The target is guanosine-3',5'-bis(diphosphate) 3'-pyrophosphohydrolase from Youngiibacter.

Target sequence: MIVEIGKLRTLPELERAITLAAICHVGQVDLMGTPYILHPLRVMGGVATYDEKVAAALHDLVEDTDITLQDLKDLGFKEEIVSAVDALTKRDEEKYMDYVKRATEDPIAIRVKLSDLIDNLGKTEELPDDEVKDKRRKKYTKALKFVEDAISRSGK

Starting minibinder sequence: REELVPREDYEEYLEEFREVLEELIKKKNLSEEGRKFFIKAFEKIAKNFSPEDLEEFKELLQNAFR

This is the structural model for those sequences.
């Protein structure tokens, strides 16, 4: 699937991001078995600016695929986008709420994270297992409140 | 999920999807190479989607490029 990666550079940045994300998430599914690519596309619908939409499309690539931050640079994504995706990528030894806090410190990532949490909460309510649902709901609700509070404090 | 859609009808879903893709890029300033790559990539990706997921994919792409 990556054989034609050089052709991605022929696309404008948003189209490049959407195409790359769709290719890299091929075969990945969410907990309901739905194609994973639909999640980043819904997150894109929840943000306002061009740069926020680009970052939203890419936001899970480094975390959930073999794509690296350097690959994004090599594909021509501008530094603000790469920095936002970095802020949206949880690190191995990072506590979840420390990661959420870090995401709120980037002006693009904070908006993407808000939309991401809203989508995750919505999808959580579709899950059949009550224990999994309750655990995910508590996690995402706490994170959502934190992000909303951070937006309010910064005037962003 | 039940996959009861006849293969003929599914091919119609894929054909409609291609038409949406063509329309999405019609006004874009893409090279011929970029256009061909875009269409092929998304058609290949969509081949394994259920009809319901394909409809959502189509709608989300239309919104993303609006």
């Amino acid at each position: 699937m990556i054989v034609e990666i050089g052709k991605l550079r022929t696309l404008p940045e948003l189209e490049r991001a959407i195409t790359l994300a769709a290719i890299c998430h091929v075969g990945q599914v969410d907990l309901m078995g739905t194609p994973y690519i639909l999640h980043p596309l819904r997150v894109m619908g929840g943000v306002a600016t061009y740069d926020e939409k680009v970052a939203a499309a890419l936001h899970d690539l480094v975390e959930d695929t073999d794509i690296t931050l350097q690959d994004l640079k090599d594909l021509g994504f501008k530094e603000e986008i790469v920095s936002a995706v970095d802020a949206l990528t949880k690190r191995d030894e990072e506590k979840y709420m420390d990661y959420v806090k870090r995401a709120t410190e980037d002006p693009i990532a904070i908006r993407v994270k808000l939309s991401d949490l809203i989508d995750n909460l919505g999808k959580t309510e579709e899950l059949p297992d009550d224990e999994v649902k309750d655990k995910r709901r508590k996690k995402y609700t706490k994170a959502l409140k934190f992000v909303e509070d951070a937006i309010s404090r910064s005037g962003k | 999920r039940e996959e009861l859609v006849p293969r003929e009808d599914y091919e119609e879903y894929l054909e409609e999807f291609r038409e949406v893709l063509e329309e999405l890029i019609k006004k874009k300033n893409l090279s011929e190479e970029g256009r061909k790559f875009f269409i092929k990539a998304f058609e290949k990706i969509a081949k394994n989607f259920s009809p319901e997921d394909l409809e959502e994919f189509k709608e989300l792409l239309q919104n993303a490029f609006r």

Nothing here is measured: all structures and outcomes are computed predictions.

How are the binder substitutions p.Phe37Ala and p.Phe65Trp predicted to change binding to the target?

Result: They sharply erode predicted binding. In the starting design, Phe37 on helix 2 rests against target Lys7, Leu8 and Thr19, and Phe65 on helix 3 against target Glu15 and Ile18. The candidate cannot be placed reliably on the target. Alanine probably leaves a nonpolar patch uncovered and tryptophan may fit poorly, but the effects cannot be separated. The starting design remains the parent, the best design so far and the basis for the next candidate.

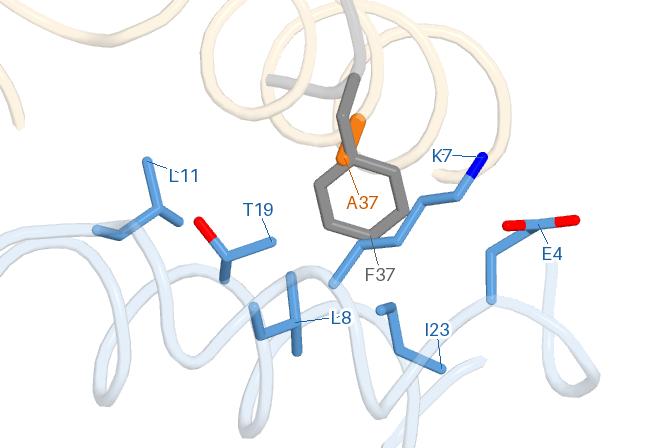
Close-up of p.Phe37Ala, with the old side chain in gray, the new one in orange, and target residues including Lys7, Leu8, Leu11 and Thr19 in blue. In every panel, a dashed line is a polar contact in that particular model; the text goes by what most predictions agree on, which may be fewer bonds.

What is the expected binding outcome of p.Phe49Leu with p.Ala64Gly?

Result: Probably greatly diminished binding. The parent's loop residue Phe49 covers target Pro35 and Ile37, and its Ala64 on helix 3 touches target Met44. No dependable bound arrangement emerges for the candidate. Both substitutions remove nonpolar surface, and glycine also tends to loosen helices, so either could be responsible. Neither is kept.

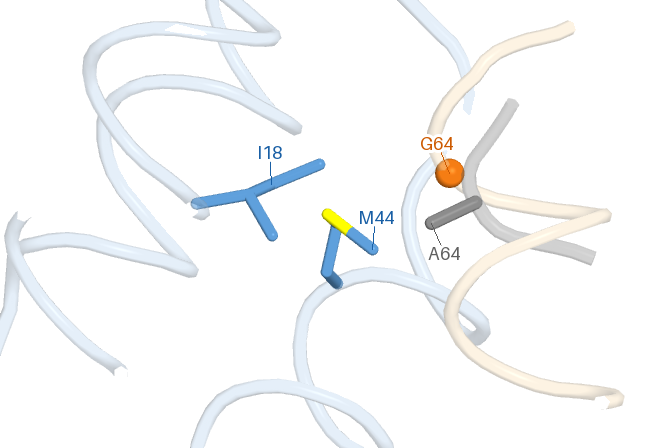
Close-up of p.Ala64Gly with target Ile18 and Met44.

What is the expected affinity change for the candidate carrying p.Gly34Asp, p.Ile45Tyr and p.Glu56Trp?

Result: A large predicted decrease. On the parent's helix 2, Gly34 grazes target Thr10 and Leu11, while Ile45 sits against target Ala22, Ile23 and Val26. On its helix 3, Glu56 touches target Leu38 and forms a salt bridge with target Arg42. Tryptophan cannot make that bridge, and tyrosine may crowd a site suited to aliphatic side chains, but the candidate's position is too uncertain to tell. The parent stays.

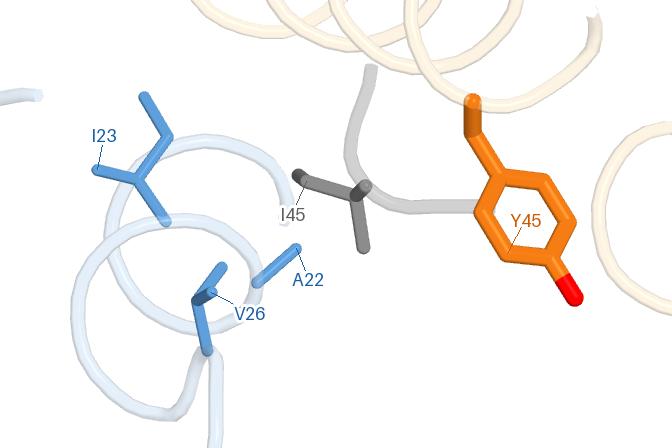
Close-up of p.Ile45Tyr, laid onto the parent's pose, with target Ala22, Ile23 and Val26.

Are p.Gly34Tyr, p.Asp53Arg and p.Phe65Tyr together tolerated without loss of predicted affinity?

Result: No, predicted affinity falls. In the parent, Gly34 lies near target Thr10 and Leu11, Asp53 on helix 3 leans on target Pro35, and Phe65 meets target Glu15 and Ile18. The substitutions respectively add a bulky ring, reverse a charge and add a hydroxyl. Without a trustworthy model of the new complex, the cause stays open. All three are dropped.

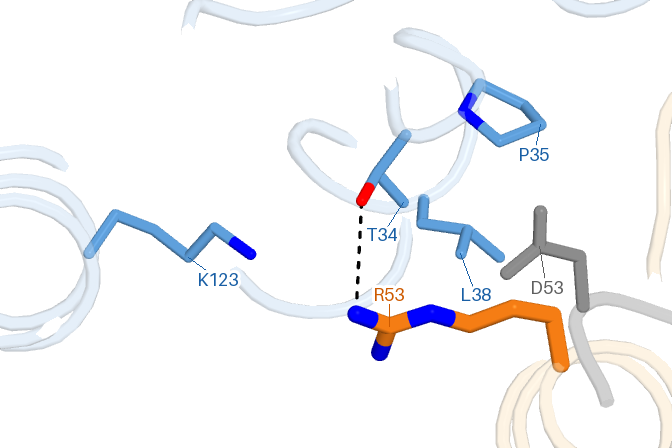
Close-up of p.Asp53Arg with target Thr34, Pro35, Leu38 and Lys123.

How are p.Lys28Arg and p.Ala64Val predicted to change binding to the target?

Result: They strongly boost predicted binding. In a binder loop, Arg28 keeps the salt bridge that lysine makes with target Glu15, and on helix 3, Val64 takes over alanine's contact with target Met44. Binder Leu30 now also reaches target Glu15, and binder Glu33 reaches target Thr10. Arginine's broad charged group may pair better with the carboxylate, and valine may fill more space beside the methionine, though the gain belongs to the pair. This candidate becomes the parent.

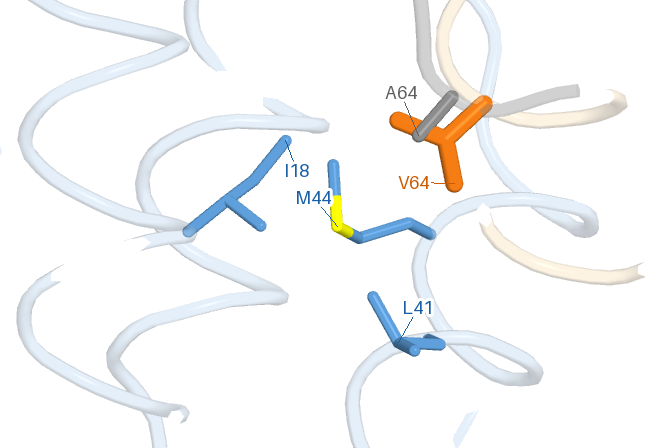
Close-up of p.Ala64Val with target Ile18, Leu41 and Met44.

What is the expected binding outcome of p.Leu30Phe with p.Leu61Phe?

Result: Probably diminished binding. At binder loop position 30, phenylalanine keeps leucine's contacts with target Leu11 and Glu15 but loses Pro12. On helix 3, residue 61 switches from target Leu41 to Ile18. Binder Phe38 and Phe65 gain contacts, yet Phe37 parts from target Thr19 and Ile45 from target Val26. The larger rings seem to rearrange packing that suits leucine, and the parent is retained.

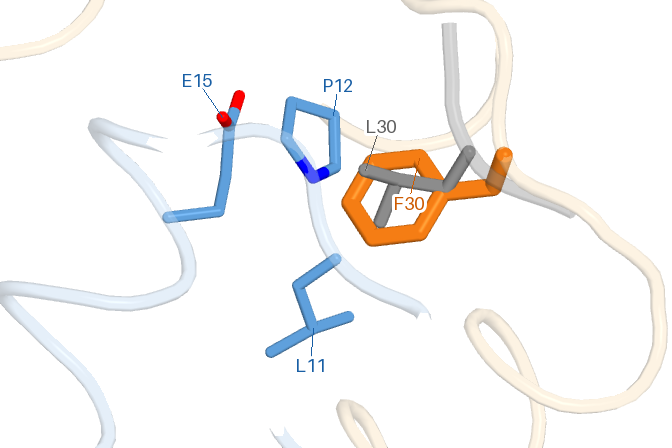
Close-up of p.Leu30Phe with target Leu11, Pro12 and Glu15.

What is the expected affinity change for the candidate carrying p.Phe49Leu and p.Leu61Ile?

Result: A steep predicted decrease. The parent sets Phe49 against target Pro35 and Ile37, and Leu61 against target Leu41, whereas the candidate finds no convincing placement. Both candidates with p.Phe49Leu fare very poorly, which suggests that the ring matters, perhaps because aromatic faces pack well on proline. Each carries a second change, however, and isoleucine's different branching could also hurt. The parent stays.

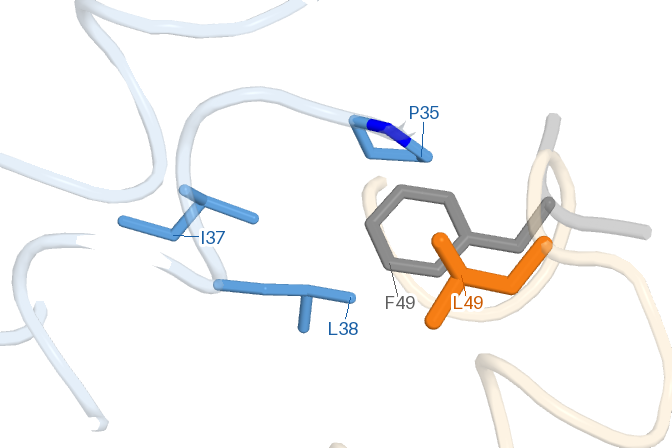
Close-up of p.Phe49Leu with target Pro35, Ile37 and Leu38.

Are p.Ala41Val and p.Phe42His together tolerated without loss of predicted affinity?

Result: Yes, and predicted affinity even improves. On binder helix 2, Ala41 only brushes target Thr19, while Val41 settles against both Thr19 and Ile23. Binder His42 keeps phenylalanine's contacts with target Ile18 and Thr19 but gives up Ala22. Binder Lys44 and Ile45 gain target Met1 and Phe38 gains target Glu15, although binder Glu33, Phe37 and Phe57 lose some contact. A larger side chain beside a smaller, more polar ring may seat the helix better around target Thr19. Both substitutions pass into the new parent.

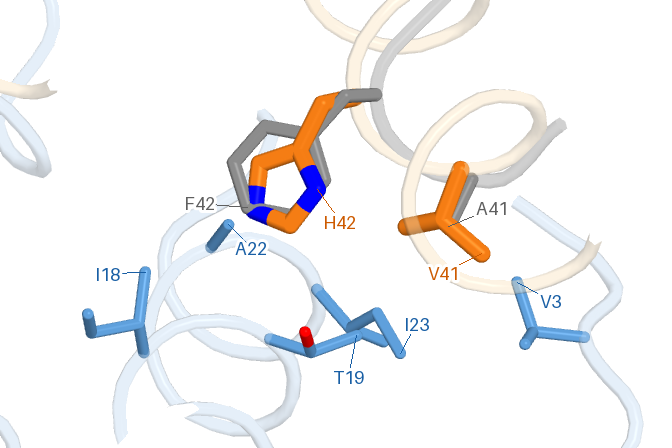
Close-up of p.Phe42His and p.Ala41Val with target Val3, Ile18, Thr19, Ala22 and Ile23.

How are p.Asn29Gln, p.Glu33Tyr and p.Phe65Met predicted to change binding to the target?

Result: They erode predicted binding. Binder loop residue 29 hardly reaches target Pro12 in either form, while Tyr33 on helix 2 firms up a marginal contact with target Lys7. Binder Met65 holds target Glu15 and Ile18 but not Leu14, which Phe65 touches in this parent. Binder Phe37 also loses target Val3, and Ile45 loses target Met1. A looser hold on the target's N-terminus may contribute, but the contacts single out no substitution. None is kept.

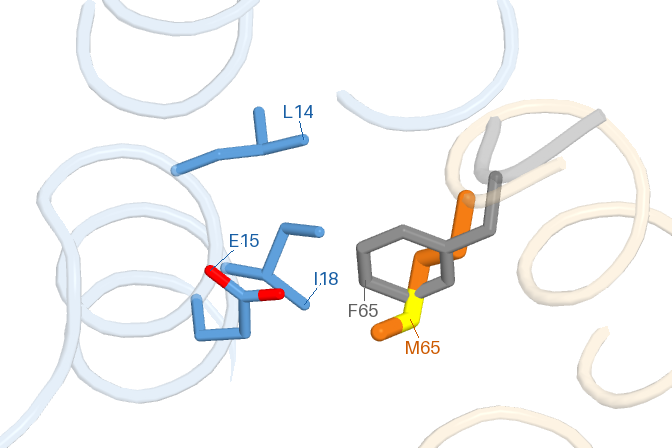
Close-up of p.Phe65Met with target Leu14, Glu15 and Ile18.

What is the expected binding outcome of p.Glu56Met with p.Leu60Phe?

Result: Probably diminished binding. On binder helix 3, Met56 still touches target Leu38 but, being uncharged, forfeits the salt bridge to target Arg42. One turn along, Phe60 meets target Leu38, Leu41 and Arg42 just as leucine does. The missing charge pair is a plausible cause, though the ring's bulk may also count. The parent is unchanged.

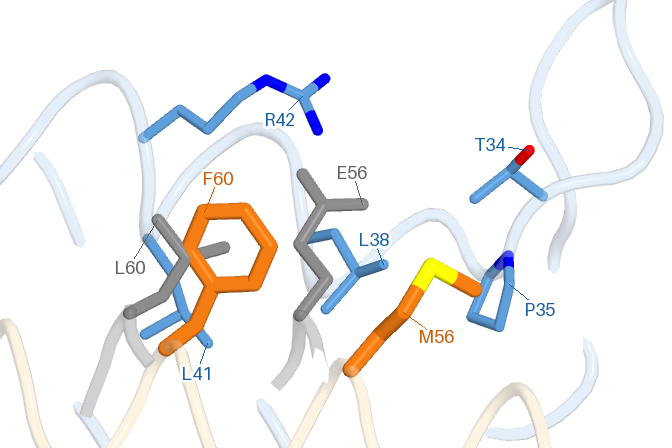
Close-up of p.Leu60Phe and p.Glu56Met with target residues including Leu38, Leu41 and Arg42.

What is the expected affinity change for the candidate carrying p.Ile25Leu, p.Ile45Val and p.Phe65Leu?

Result: A predicted increase. Binder residue 25, on helix 1, has no consistent target contact before or after. Binder Val45 keeps target Met1, Ala22 and Val26 while releasing Ile23, and binder Leu65 keeps target Glu15 and Ile18 while releasing Leu14. Meanwhile binder Glu33, Phe38 and Phe57 pick up target Thr10, Ile18 and Ile37, respectively. The smaller hydrophobic side chains may let both contacting helices settle more snugly, although no substitution is tested alone. All three enter the parent.

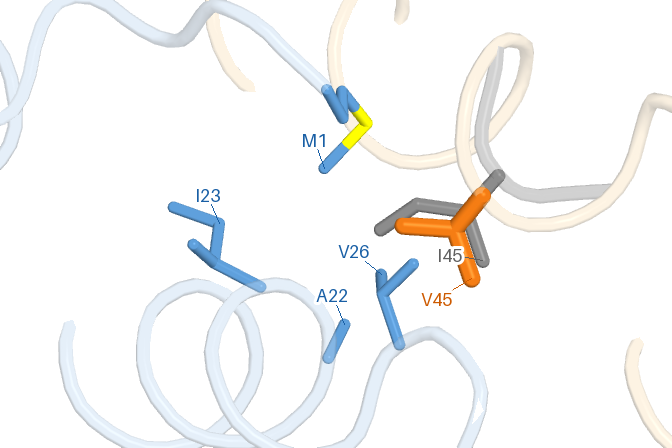
Close-up of p.Ile45Val with target Met1, Ala22, Ile23 and Val26.

Are p.Phe37Asn and p.Phe38Tyr together tolerated without loss of predicted affinity?

Result: No, predicted affinity drops. On the parent's helix 2, Phe37 spreads over target Val3, Glu4, Lys7, Leu8 and Leu11, whereas Asn37 makes no lasting contact. Binder Tyr38 keeps target Glu15 but loses Ile18, and the binder also lets go of target Met1 and Thr10. Small, polar asparagine probably cannot replace a ring on this largely nonpolar patch, though tyrosine's hydroxyl may add to the cost. Both are discarded.

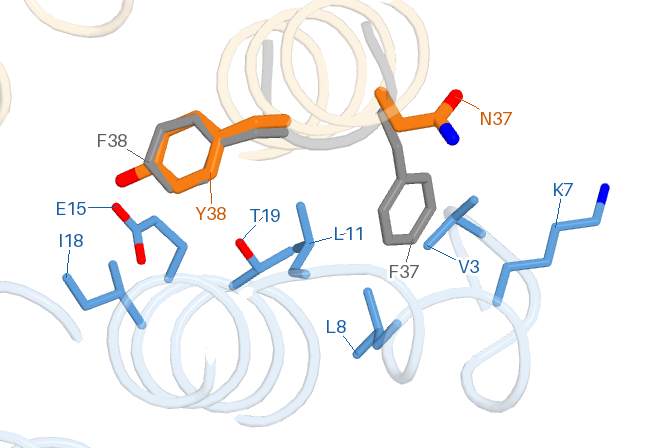
Close-up of p.Phe37Asn and p.Phe38Tyr with target residues including Val3, Lys7, Leu8, Leu11, Glu15 and Ile18.

How are p.Glu12Ala and p.Gly34Gln predicted to change binding to the target?

Result: They leave predicted binding about as it is. Binder position 12, on helix 1, does not engage the target with either side chain. Where glycine only skims the surface, binder Gln34 hydrogen-bonds to the backbone of target Thr10 and lies against target Leu11. However, binder Leu30 loses that same Leu11 and binder Glu33 loses Thr10, so the new contacts appear simply to replace old ones. The parent stays.

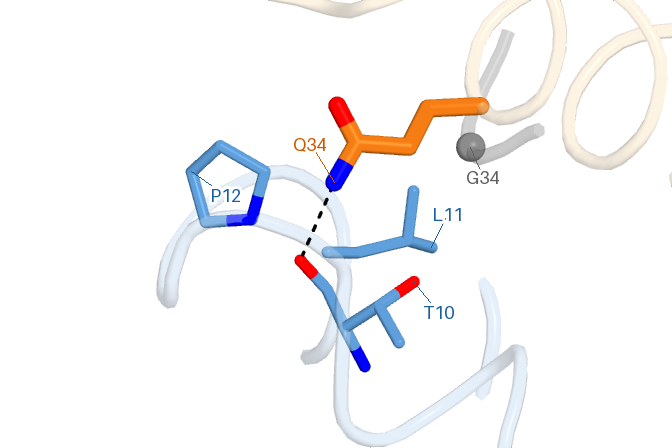
Close-up of p.Gly34Gln with target Thr10, Leu11 and Pro12.

What is the expected binding outcome of p.Ser31Asn with p.Phe57Lys?

Result: Probably greatly diminished binding. Binder loop residue 31 loses only a faint contact with target Thr10. On helix 3, the parent's Phe57 nestles among target Ile37, Leu38 and Leu41, but Lys57 scarcely reaches the leucines. Binder Glu33, Phe38 and Leu61 also separate from target Thr10, Ile18 and Leu41, respectively. Replacing a ring with a charge in this hydrophobic cluster is the likelier cause. Neither substitution is kept.

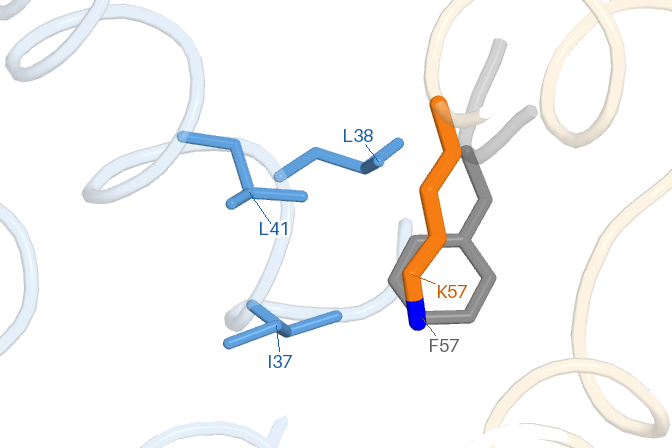
Close-up of p.Phe57Lys with target Ile37, Leu38 and Leu41.

What is the expected affinity change for the candidate carrying p.Lys44Glu and p.Asn48Lys?

Result: None to speak of is predicted. Binder residue 44, on helix 2, touches target Met1 with either charge, suggesting that the contact relies on the side chain's carbon atoms. In the following loop, Lys48 reaches target Val26, where asparagine has no stable contact, but the addition brings no evident net benefit. The parent is retained.

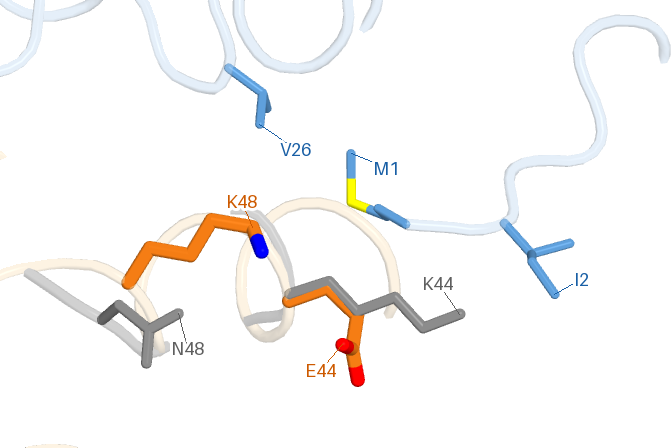
Close-up of p.Lys44Glu and p.Asn48Lys with target Met1, Ile2 and Val26.

Are p.Gly34Gln and p.Arg66Gln together tolerated without loss of predicted affinity?

Result: Yes, with predicted affinity essentially unchanged. Binder Gln34 again bonds to the backbone of target Thr10 and rests on Leu11, while binder Glu33 and Leu30 again lose those partners. The binder's last residue, 66, makes no regular target contact in either form. Seeing the same exchange with a different companion supports the idea that p.Gly34Gln is an even trade. Neither substitution is carried forward.

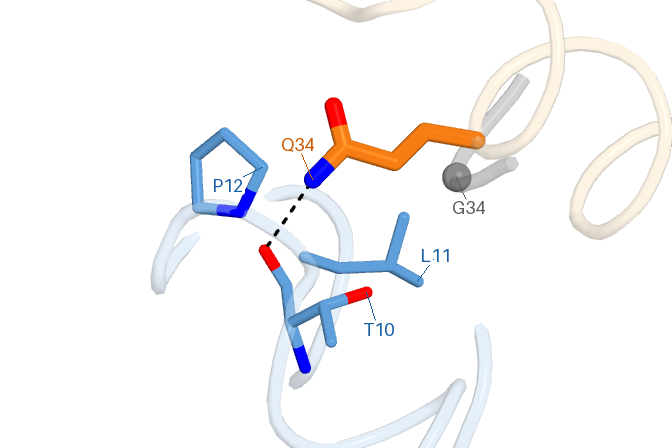
Close-up of p.Gly34Gln beside target Thr10, Leu11 and Pro12.

How are p.Phe38His and p.Leu60Phe predicted to change binding to the target?

Result: They severely erode predicted binding. The parent's Phe38 lies against target Glu15 and Ile18, and its Leu60 against target Leu38, Leu41 and Arg42. The candidate has no reliable bound position. Histidine may be too polar beside target Ile18, and phenylalanine too bulky at binder position 60. Both ideas fit earlier candidates, but neither change is isolated. The parent stands.

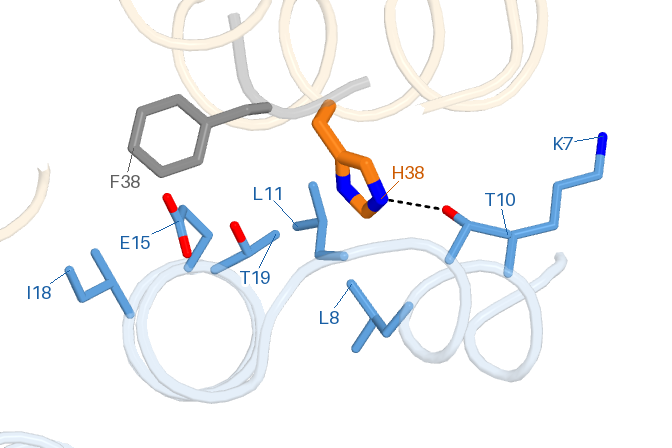
Close-up of p.Phe38His with target residues including Leu11, Glu15, Ile18 and Thr19.

The best design overall is this last parent, which carries p.Ile25Leu, p.Lys28Arg, p.Ala41Val, p.Phe42His, p.Ile45Val, p.Ala64Val and p.Phe65Leu. It is predicted to bind far better than the starting design, and its interface is modelled with confidence.

Final sequence: REELVPREDYEEYLEEFREVLEELLKKRNLSEEGRKFFIKVHEKVAKNFSPEDLEEFKELLQNVLR

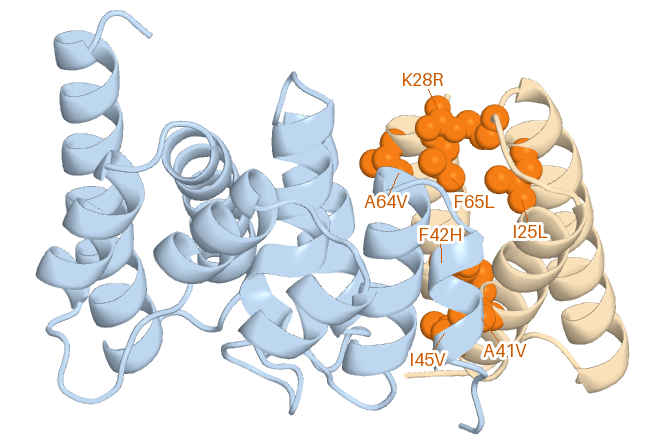
The whole final complex, with the target in pale blue, the binder in pale orange and the side chains that differ from the start as orange spheres.

What does this target want from a binder? The predictions favor a mostly hydrophobic face on binder helices 2 and 3 and the nearby loops, supported by salt bridges from Arg28 to target Glu15 and from Glu56 to target Arg42. They favor phenylalanine at binder position 37 for the target's N-terminal stretch, at 38 for target Glu15 and Ile18, at 49 for target Pro35 and Ile37, and at 57 for target Ile37, Leu38 and Leu41.

Around these rings, the predictions prefer moderate size: leucine at binder positions 30, 60, 61 and 65, valine at 41, 45 and 64, and histidine at 42 beside target Thr19. Extra contacts from binder positions 34 and 48 bring no clear gain. Because the substitutions come in groups, each preference is an inference, but the predictions argue against shrinking the four phenylalanines or making them polar, removing the charge at 56, and replacing the leucines at 30, 60 and 61 with rings.